# Shaping a minibinder against ADP-ribose pyrophosphatase

The target is ADP-ribose pyrophosphatase from Pseudomonadota: MSDEQDDSPTFHADDVEMKATEIAHKGYFRLDRHWLRHKRYDGGWTEPFQREVFERGHAVAVLPYDPVRDQVVLIDQFRIGAYTAFQQLDWFGDNPSPWLAEIVAGIVEPGETPEQVATREIVEEIGIEAREIRKIRTYLATPGGSSESLIIYAARVDAAGAGGVHGLSHEHEDIRAYAVPATEAIAMIDNGRMINATAIIALEWLRNNREALRADWL

The starting design is a helical minibinder of 65 residues: NEEEEETLMEIVEYYSEQLDKLIEQGASPEELEELFEDFMEVLELFFKKHGMEEELEEFVEFLFQ

The predicted pose of the binder on its target:
Amino acid sequence: MSDEQDDSPTFHADDVEMKATEIAHKGYFRLDRHWLRHKRYDGGWTEPFQREVFERGHAVAVLPYDPVRDQVVLIDQFRIGAYTAFQQLDWFGDNPSPWLAEIVAGIVEPGETPEQVATREIVEEIGIEAREIRKIRTYLATPGGSSESLIIYAARVDAAGAGGVHGLSHEHEDIRAYAVPATEAIAMIDNGRMINATAIIALEWLRNNREALRADWL
Amino acid sequence: NEEEEETLMEIVEYYSEQLDKLIEQGASPEELEELFEDFMEVLELFFKKHGMEEELEEFVEFLFQ
Repeated sequence: MSDEQDDSPTFHADDVEMKATEIAHKGYFRLDRHWLRHKRYDGGWTEPFQREVFERGHAVAVLPYDPVRDQVVLIDQFRIGAYTAFQQLDWFGDNPSPWLAEIVAGIVEPGETPEQVATREIVEEIGIEAREIRKIRTYLATPGGSSESLIIYAARVDAAGAGGVHGLSHEHEDIRAYAVPATEAIAMIDNGRMINATAIIALEWLRNNREALRADWL
Repeated sequence: NEEEEETLMEIVEYYSEQLDKLIEQGASPEELEELFEDFMEVLELFFKKHGMEEELEEFVEFLFQ
């Protein structure tokens, strides 16, 4: 007998009953309030209860990799969420910077495919074009309270063209792009310099796949 | 093919630029040797990927004749 997948979840979407949904807040982002019940592992259904879900869209991220130079392109930009987190916690050291080291990323707009976003965002954020892309991962950012999902790609680039300041000024974006050796970028995970989850996932993938990726793209 | 030739030229151009920089900086013989070793490793990966392992030595001789 051929087992295609033996780790299937016990429950699926049909084991959830969505009774009502309302918008609790709608501004730049949206907060939805859902009334629901779902099946229980110890039998039956829960009593109906309320959960709030933060709707802020879905994103595509790109790790630009240059196989000739064995370099990646990173970006720095200000992140309000990091700033506020650092005001609340001391987990990141004495004087953490809310200008985070990250990889290219952007929100999917209506009518776009993930691949269209990947190619567009590379040009917008680092000023160069991808010569080819490869999907790395798909994941949920914070499923306990948000629907935000991400797809990560690797992109073959010529890192010599990467640099400078980018971003859409009318949206108050100020993005600095720079190339670094791939091994140096990976080491940023280990020394705590890289604290963006999407970048960590991408660079951990690169740590395990760099030789193969480089050979494939040379 | 054209894509293979383009990638090979990119490799050669990059390492030529790196060599020029090291010479201008007055780099040590050890630093120059490291660069050459890196260049040979990248060339080996490229020629192996494209089924041209046997042509590598001749290509290197052509570059450094």

The site includes the target's last helix, its C-terminal Leu218, a loop carrying Val68 and Arg69, and strands carrying Arg131 and Arg156. Below, residues numbered up to 65 are the binder's, and higher numbers are the target's.

Nothing here is measured: structures and binding effects alike are computational predictions. Each trial alters the best design so far, called the baseline, and its substitutions carry forward only if it ranks higher.

## The binder helices facing Val68 and Leu218

What happens with Glu10→Asp, Tyr14→Phe, Tyr15→His and Lys49→His? Glu10 pairs with the target's Arg131 and Arg156, Tyr14 rests on Val68 and Arg69, Tyr15 grazes Arg214, and Lys49 hydrogen-bonds to the backbone of Asp216 and Leu218.

The design ranks lower. Phe14 keeps its packing, His15 loses touch, and His49 bonds to the Ala215 backbone instead. Asp10 holds Arg131 but not Arg156, suggesting that reach matters. New salt bridges from Glu6 and Glu17 apparently do not compensate.

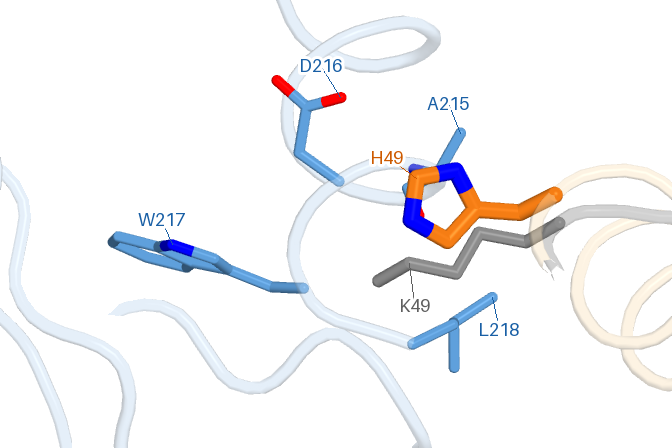
Lys49→His near Ala215, Asp216 and Leu218, with the old side chain gray, the new one orange and target residues blue. In every panel, a dashed line is a polar contact in that particular model; the text goes by what most predictions agree on, which may be fewer bonds.

How does the binder fare with Glu6→Gln, Tyr14→His, Tyr15→Thr and Phe46→Ile? Glu6 and Tyr15 only brush the target, while Tyr14 covers the Val68 loop and Phe46 meets Leu218.

It ranks far lower, and the complex cannot be modelled reliably. A smaller, more polar ring at position 14 may cover the loop poorly, but the substitutions cannot be separated.

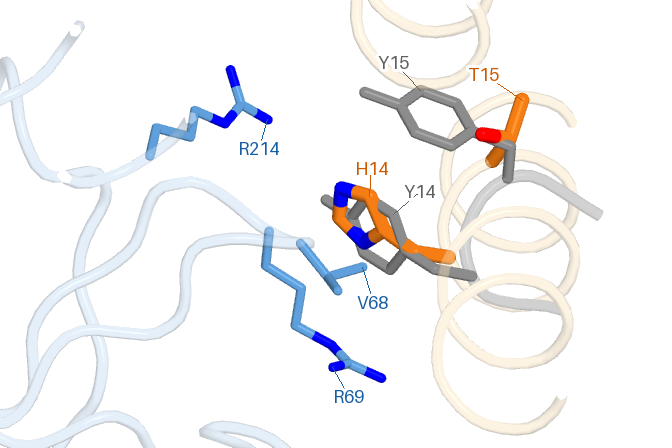
Tyr14→His and Tyr15→Thr near the target's Val68, Arg69 and Arg214.

What do Thr7→Gly and Leu45→Asn do? Both original residues lie against the target's Leu218, and Thr7 also hydrogen-bonds to Arg156.

They are predicted to impair binding severely, leaving the binder's placement uncertain. Glycine has no side chain and favors helices poorly, while asparagine is polar, so both plausibly weaken the enclosure of Leu218.

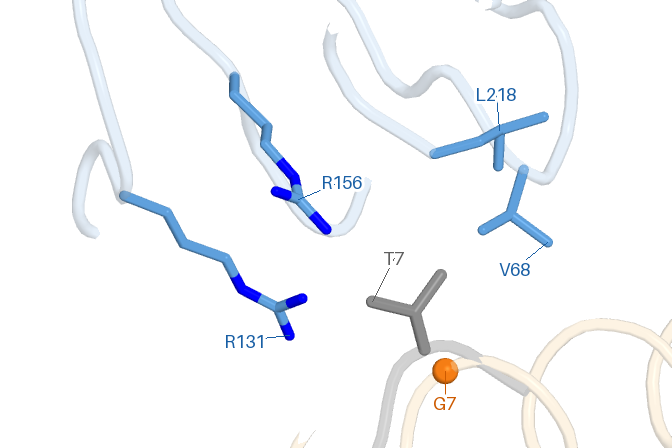
Thr7→Gly near the target's Val68, Arg131, Arg156 and Leu218.

What follows from Thr7→Val, Tyr15→His, Val42→Ser and Leu45→Phe? Thr7, Val42 and Leu45 all touch the target's Leu218, Thr7 bonds to Arg156, and Tyr15 sits at the edge.

This variant ranks lower, with no dependable model of the complex. Valine cannot make threonine's hydrogen bond, serine offers less nonpolar surface and phenylalanine needs more room; any of these could contribute.

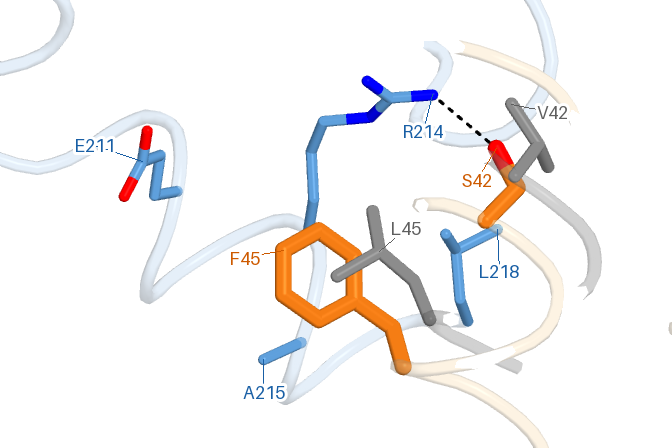
Leu45→Phe and Val42→Ser near the target's Arg214, Ala215 and Leu218.

And what of Phe46→Ala with His50→Arg? Phe46 leans on the target's Leu218, and His50 hydrogen-bonds to that residue's backbone.

The pair ranks higher and becomes the baseline. Ala46 still touches Leu218, and Arg50 keeps the hydrogen bond. Arginine may better suit the negatively charged chain end, or alanine may relieve crowding.

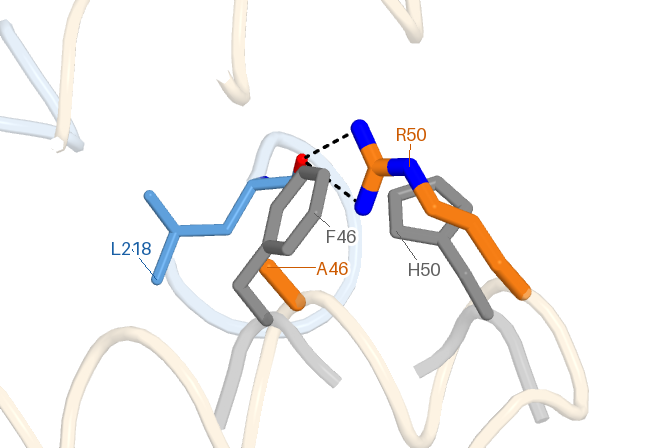
His50→Arg and Phe46→Ala beside the target's Leu218.

## The rim and the nonpolar center

Do Asp38→Glu and Glu58→Ala make a difference? These positions, in the binder's second and third helices, have no lasting contact with the target.

The ranking is essentially unchanged, so the baseline stays. Neither replacement engages the target, which probably explains the indifference.

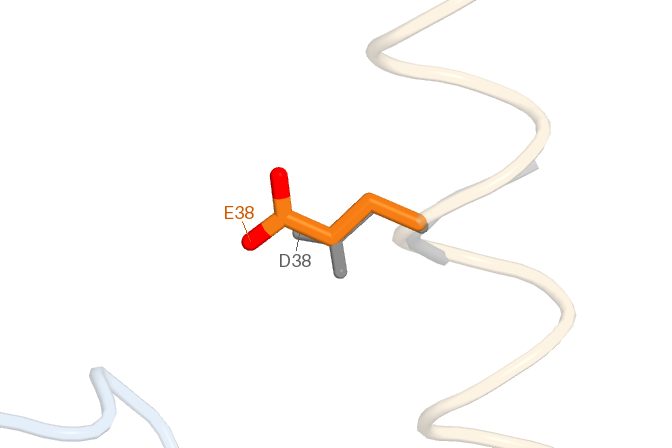
Asp38→Glu, with no target residue close enough to draw.

What is the effect of Ile11→Glu and Leu45→Ile? Ile11 spans the target's Val68 and Leu218, and Leu45 flanks Leu218.

The design ranks much lower, and no trustworthy bound arrangement emerges. Burying a charge between nonpolar side chains is the likely cost, although isoleucine's different branching may also matter.

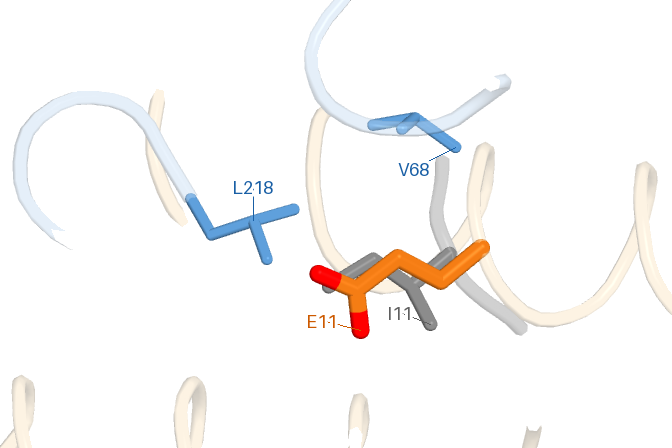
Ile11→Glu beside the target's Val68 and Leu218.

How do Thr7→Leu, Tyr15→Phe, Glu44→Ser and Arg50→His play out? Thr7 bonds to the target's Arg156 and touches Leu218, Tyr15 skims Val68 and Arg214, Glu44 is uninvolved, and Arg50 bonds to the Leu218 backbone.

Together they are predicted to impair binding greatly. Leu7 touches Leu218 but cannot bond to Arg156, and His50 hardly reaches Leu218. Glu10 also loses Arg156 and Ile11 loses Leu218, suggesting that the first helix shifts.

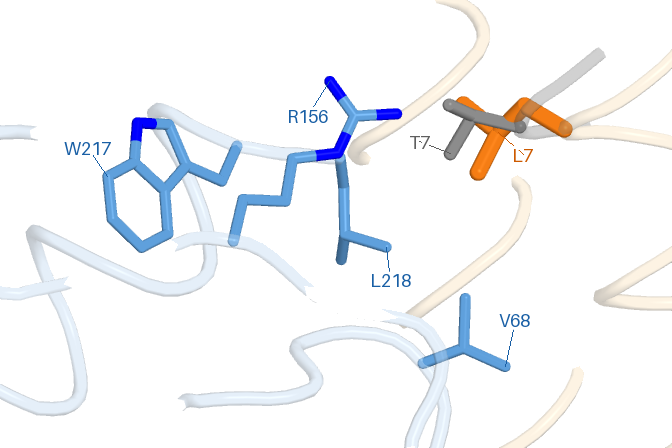
Thr7→Leu near the target's Val68, Arg156 and Leu218.

What comes of Tyr14→Val and Tyr15→Trp? Tyr14 lies across the target's Val68 and Arg69, whereas Tyr15 makes only glancing contact.

The result ranks lower. Val14 meets the same residues, and Trp15 has no persistent partner. Valine probably covers the loop less fully than an aromatic ring, though the contacts do not settle the cause.

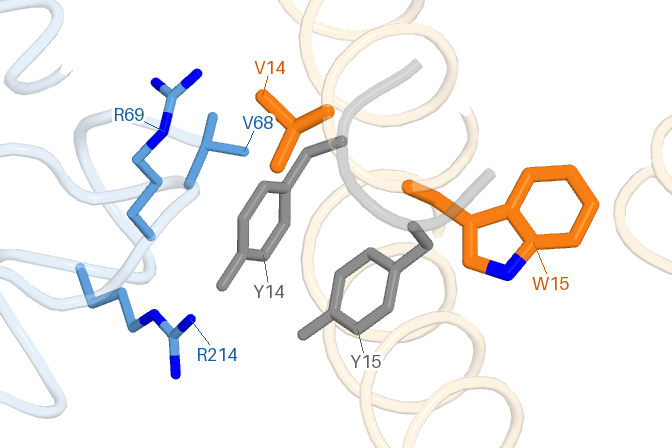
Tyr14→Val and Tyr15→Trp near the target's Val68, Arg69 and Arg214.

Where do Glu3→Leu, Tyr15→Ser, Ala46→Ser and Lys49→Arg leave the design? Glu3 sits near the target's similarly charged Glu132, Tyr15 is peripheral, Ala46 touches Leu218, and Lys49 bonds to the Asp216 backbone.

It ranks far lower and lacks a credible docked structure. Serine brings polarity next to Leu218, and leucine removes an acid from an arginine-rich neighborhood, but these are only candidate explanations.

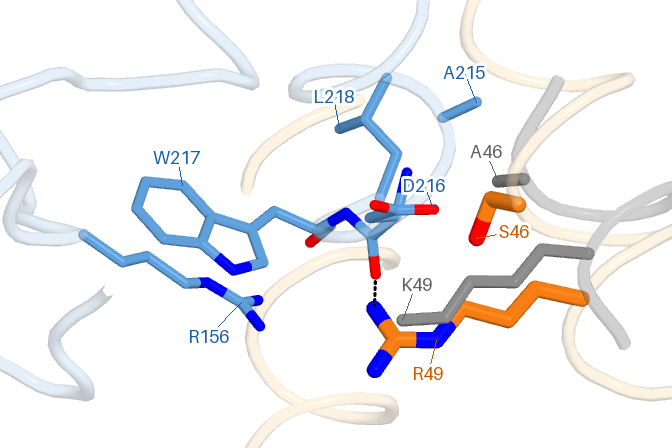
Lys49→Arg and Ala46→Ser near the target's Asp216, Trp217 and Leu218.

## The binder's outer positions

What changes with Ala27→Gly and Asp38→Glu? Neither Ala27, in a binder loop, nor Asp38 holds on to the target.

The design ranks about level, and the baseline stands. Both positions remain unengaged, and a new contact between Lys49 and the target's Leu218 brings no evident benefit.

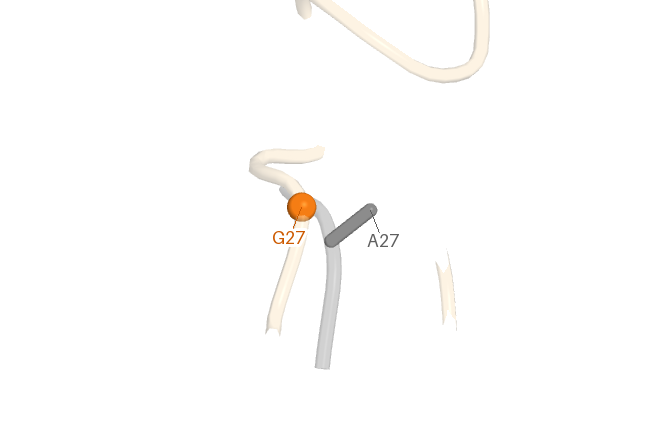
Ala27→Gly, with no target residue near enough to show.

How about Glu2→Lys, Ile23→Tyr, Asp38→Glu and Glu41→Tyr? None of the original side chains makes regular contact with the target.

This set is predicted to improve binding and becomes the baseline. Glu38 forms a salt bridge with Arg214, Tyr41 brushes Glu211 and Arg214, and Lys2 and Tyr23 stay clear. Elsewhere, Glu3 pairs with Arg131, and Tyr15 settles on Val68 and bonds to its backbone. Since Glu38 showed no benefit earlier, any contribution probably depends on its companions, perhaps Tyr41.

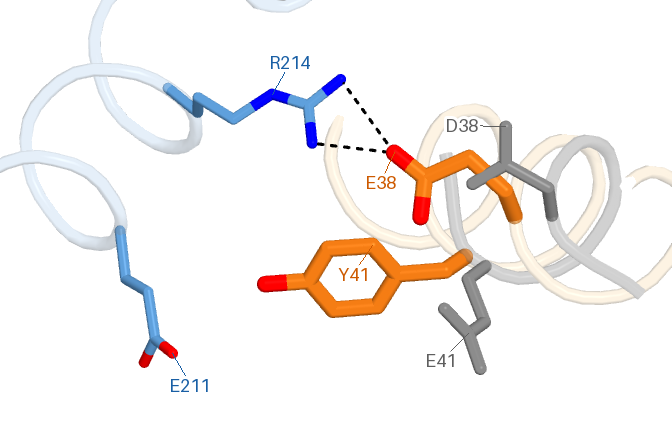
Asp38→Glu and Glu41→Tyr near the target's Glu211 and Arg214.

## The first helix and the target's arginines

What do Thr7→Val and Tyr15→Met bring? Each original residue combines packing with a hydrogen bond, Thr7 to the target's Arg156 and Tyr15 to the Val68 backbone.

The variant ranks much lower. Both bonds vanish, Met15 scarcely touches Val68, and the Glu3–Arg131 and Glu10–Arg156 salt bridges break. Valine resembles threonine in shape and still meets Leu218, so the missing hydroxyl is a reasonable suspect.

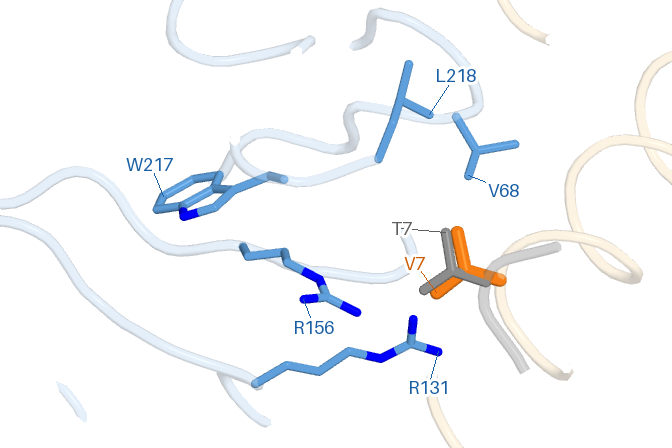
Thr7→Val near the target's Arg131, Arg156 and Leu218.

Do Met9→Lys and Leu35→Val matter? Neither position, in the binder's first and second helices respectively, has a stable partner on the target.

The design ranks higher, and both substitutions carry forward. The new side chains also stay off the target, but Glu3 gains a salt bridge with Arg156. The effect may be indirect, through the binder's own packing or charge; the contacts do not reveal how.

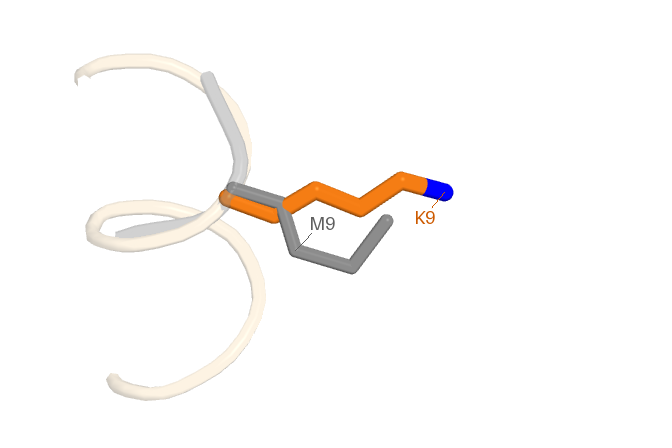
Met9→Lys, with no target residue within drawing distance.

What results from Glu6→Asp and Thr7→Leu? Glu6 just reaches the target's Arg131, while Thr7 links Arg156 and Leu218.

They are predicted to impair binding. Asp6 loses contact, and Leu7 keeps only Leu218. Glu3 gives up its salt bridges, while Glu10 picks up Arg69 and approaches the acidic Asp66. As in the earlier Leu7 trial, the helix appears to sit differently.

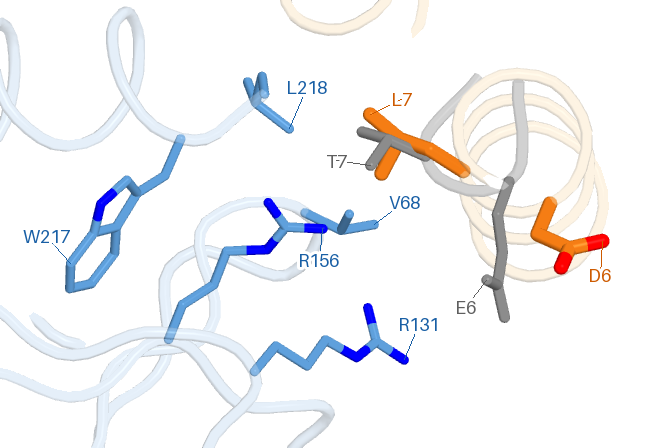
Thr7→Leu and Glu6→Asp near the target's Arg131, Arg156 and Leu218.

How does the design respond to Tyr15→Phe and Glu24→Ala? Tyr15 rests on the target's Val68 and bonds to its backbone, and Glu24 is away from the interface.

Predicted binding hardly moves, and the baseline is retained. Phe15 loses the bond and only grazes Val68, so that bond seems dispensable. This points toward position 7 as the likelier problem when Thr7→Val and Tyr15→Met come together.

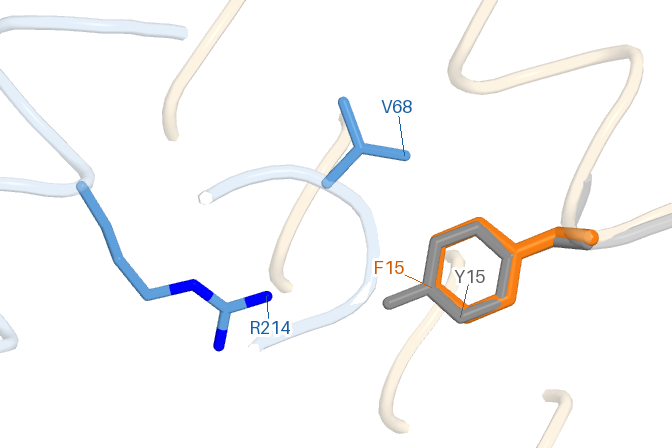
Tyr15→Phe near the target's Val68 and Arg214.

What happens under Thr7→Tyr and Tyr15→Trp? Thr7 engages the target's Arg156 and Leu218, and Tyr15 holds Val68.

The design ranks far lower. Trp15 preserves the backbone bond, and Tyr7 contacts Val68 and Leu218, but the Arg156 hydrogen bond and Glu3's salt bridges disappear. Tyrosine's hydroxyl probably lies too far out to replace threonine's.

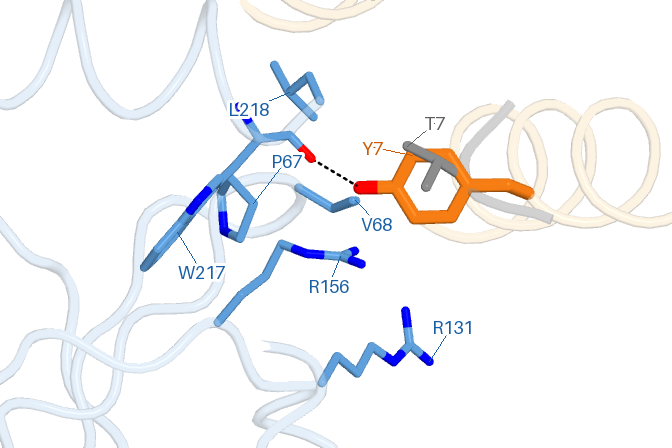
Thr7→Tyr near the target's Val68, Arg156 and Leu218.

## What this target wants from a binder

The best design ranks far higher than the start and has a confidently predicted interface. It carries Glu2→Lys, Met9→Lys, Ile23→Tyr, Leu35→Val, Asp38→Glu, Glu41→Tyr, Phe46→Ala and His50→Arg.

Its sequence is: NKEEEETLKEIVEYYSEQLDKLYEQGASPEELEEVFEEFMYVLELAFKKRGMEEELEEFVEFLFQ

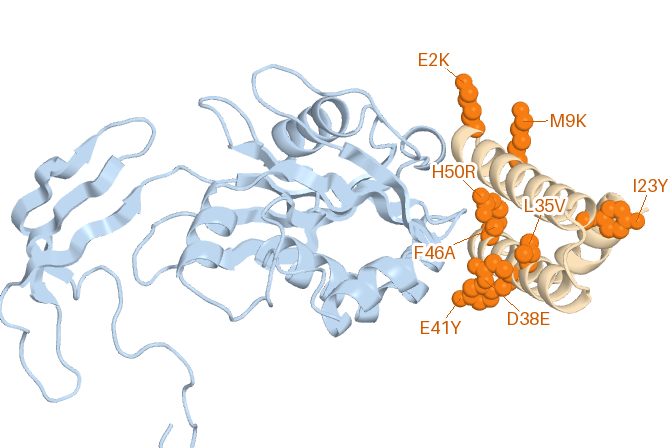
The final complex, with the target pale blue, the binder pale orange and side chains that differ from the start as orange spheres.

The predictions favor a nonpolar cradle for the target's Leu218, formed by the binder's Ile11, Val42, Leu45 and Ala46. Beside it, they favor small, hydroxyl-bearing Thr7, which bonds to Arg156. Every trial replacing it ranks lower, though each includes other substitutions.

Around this center, the favored design offers Glu3 and Glu10 to the target's Arg131 and Arg156, and Glu38 to Arg214. Long, basic Lys49 and Arg50 bond to the target's terminal backbone. Aromatic Tyr14 covers Val68 and Arg69, while position 15 appears to accept tyrosine or phenylalanine.

As far as these combined substitutions show, the predictions disfavor polar or charged side chains in the cradle, a shorter acid at position 10, a smaller residue at position 14, and glycine, purely nonpolar or bulky side chains in place of Thr7.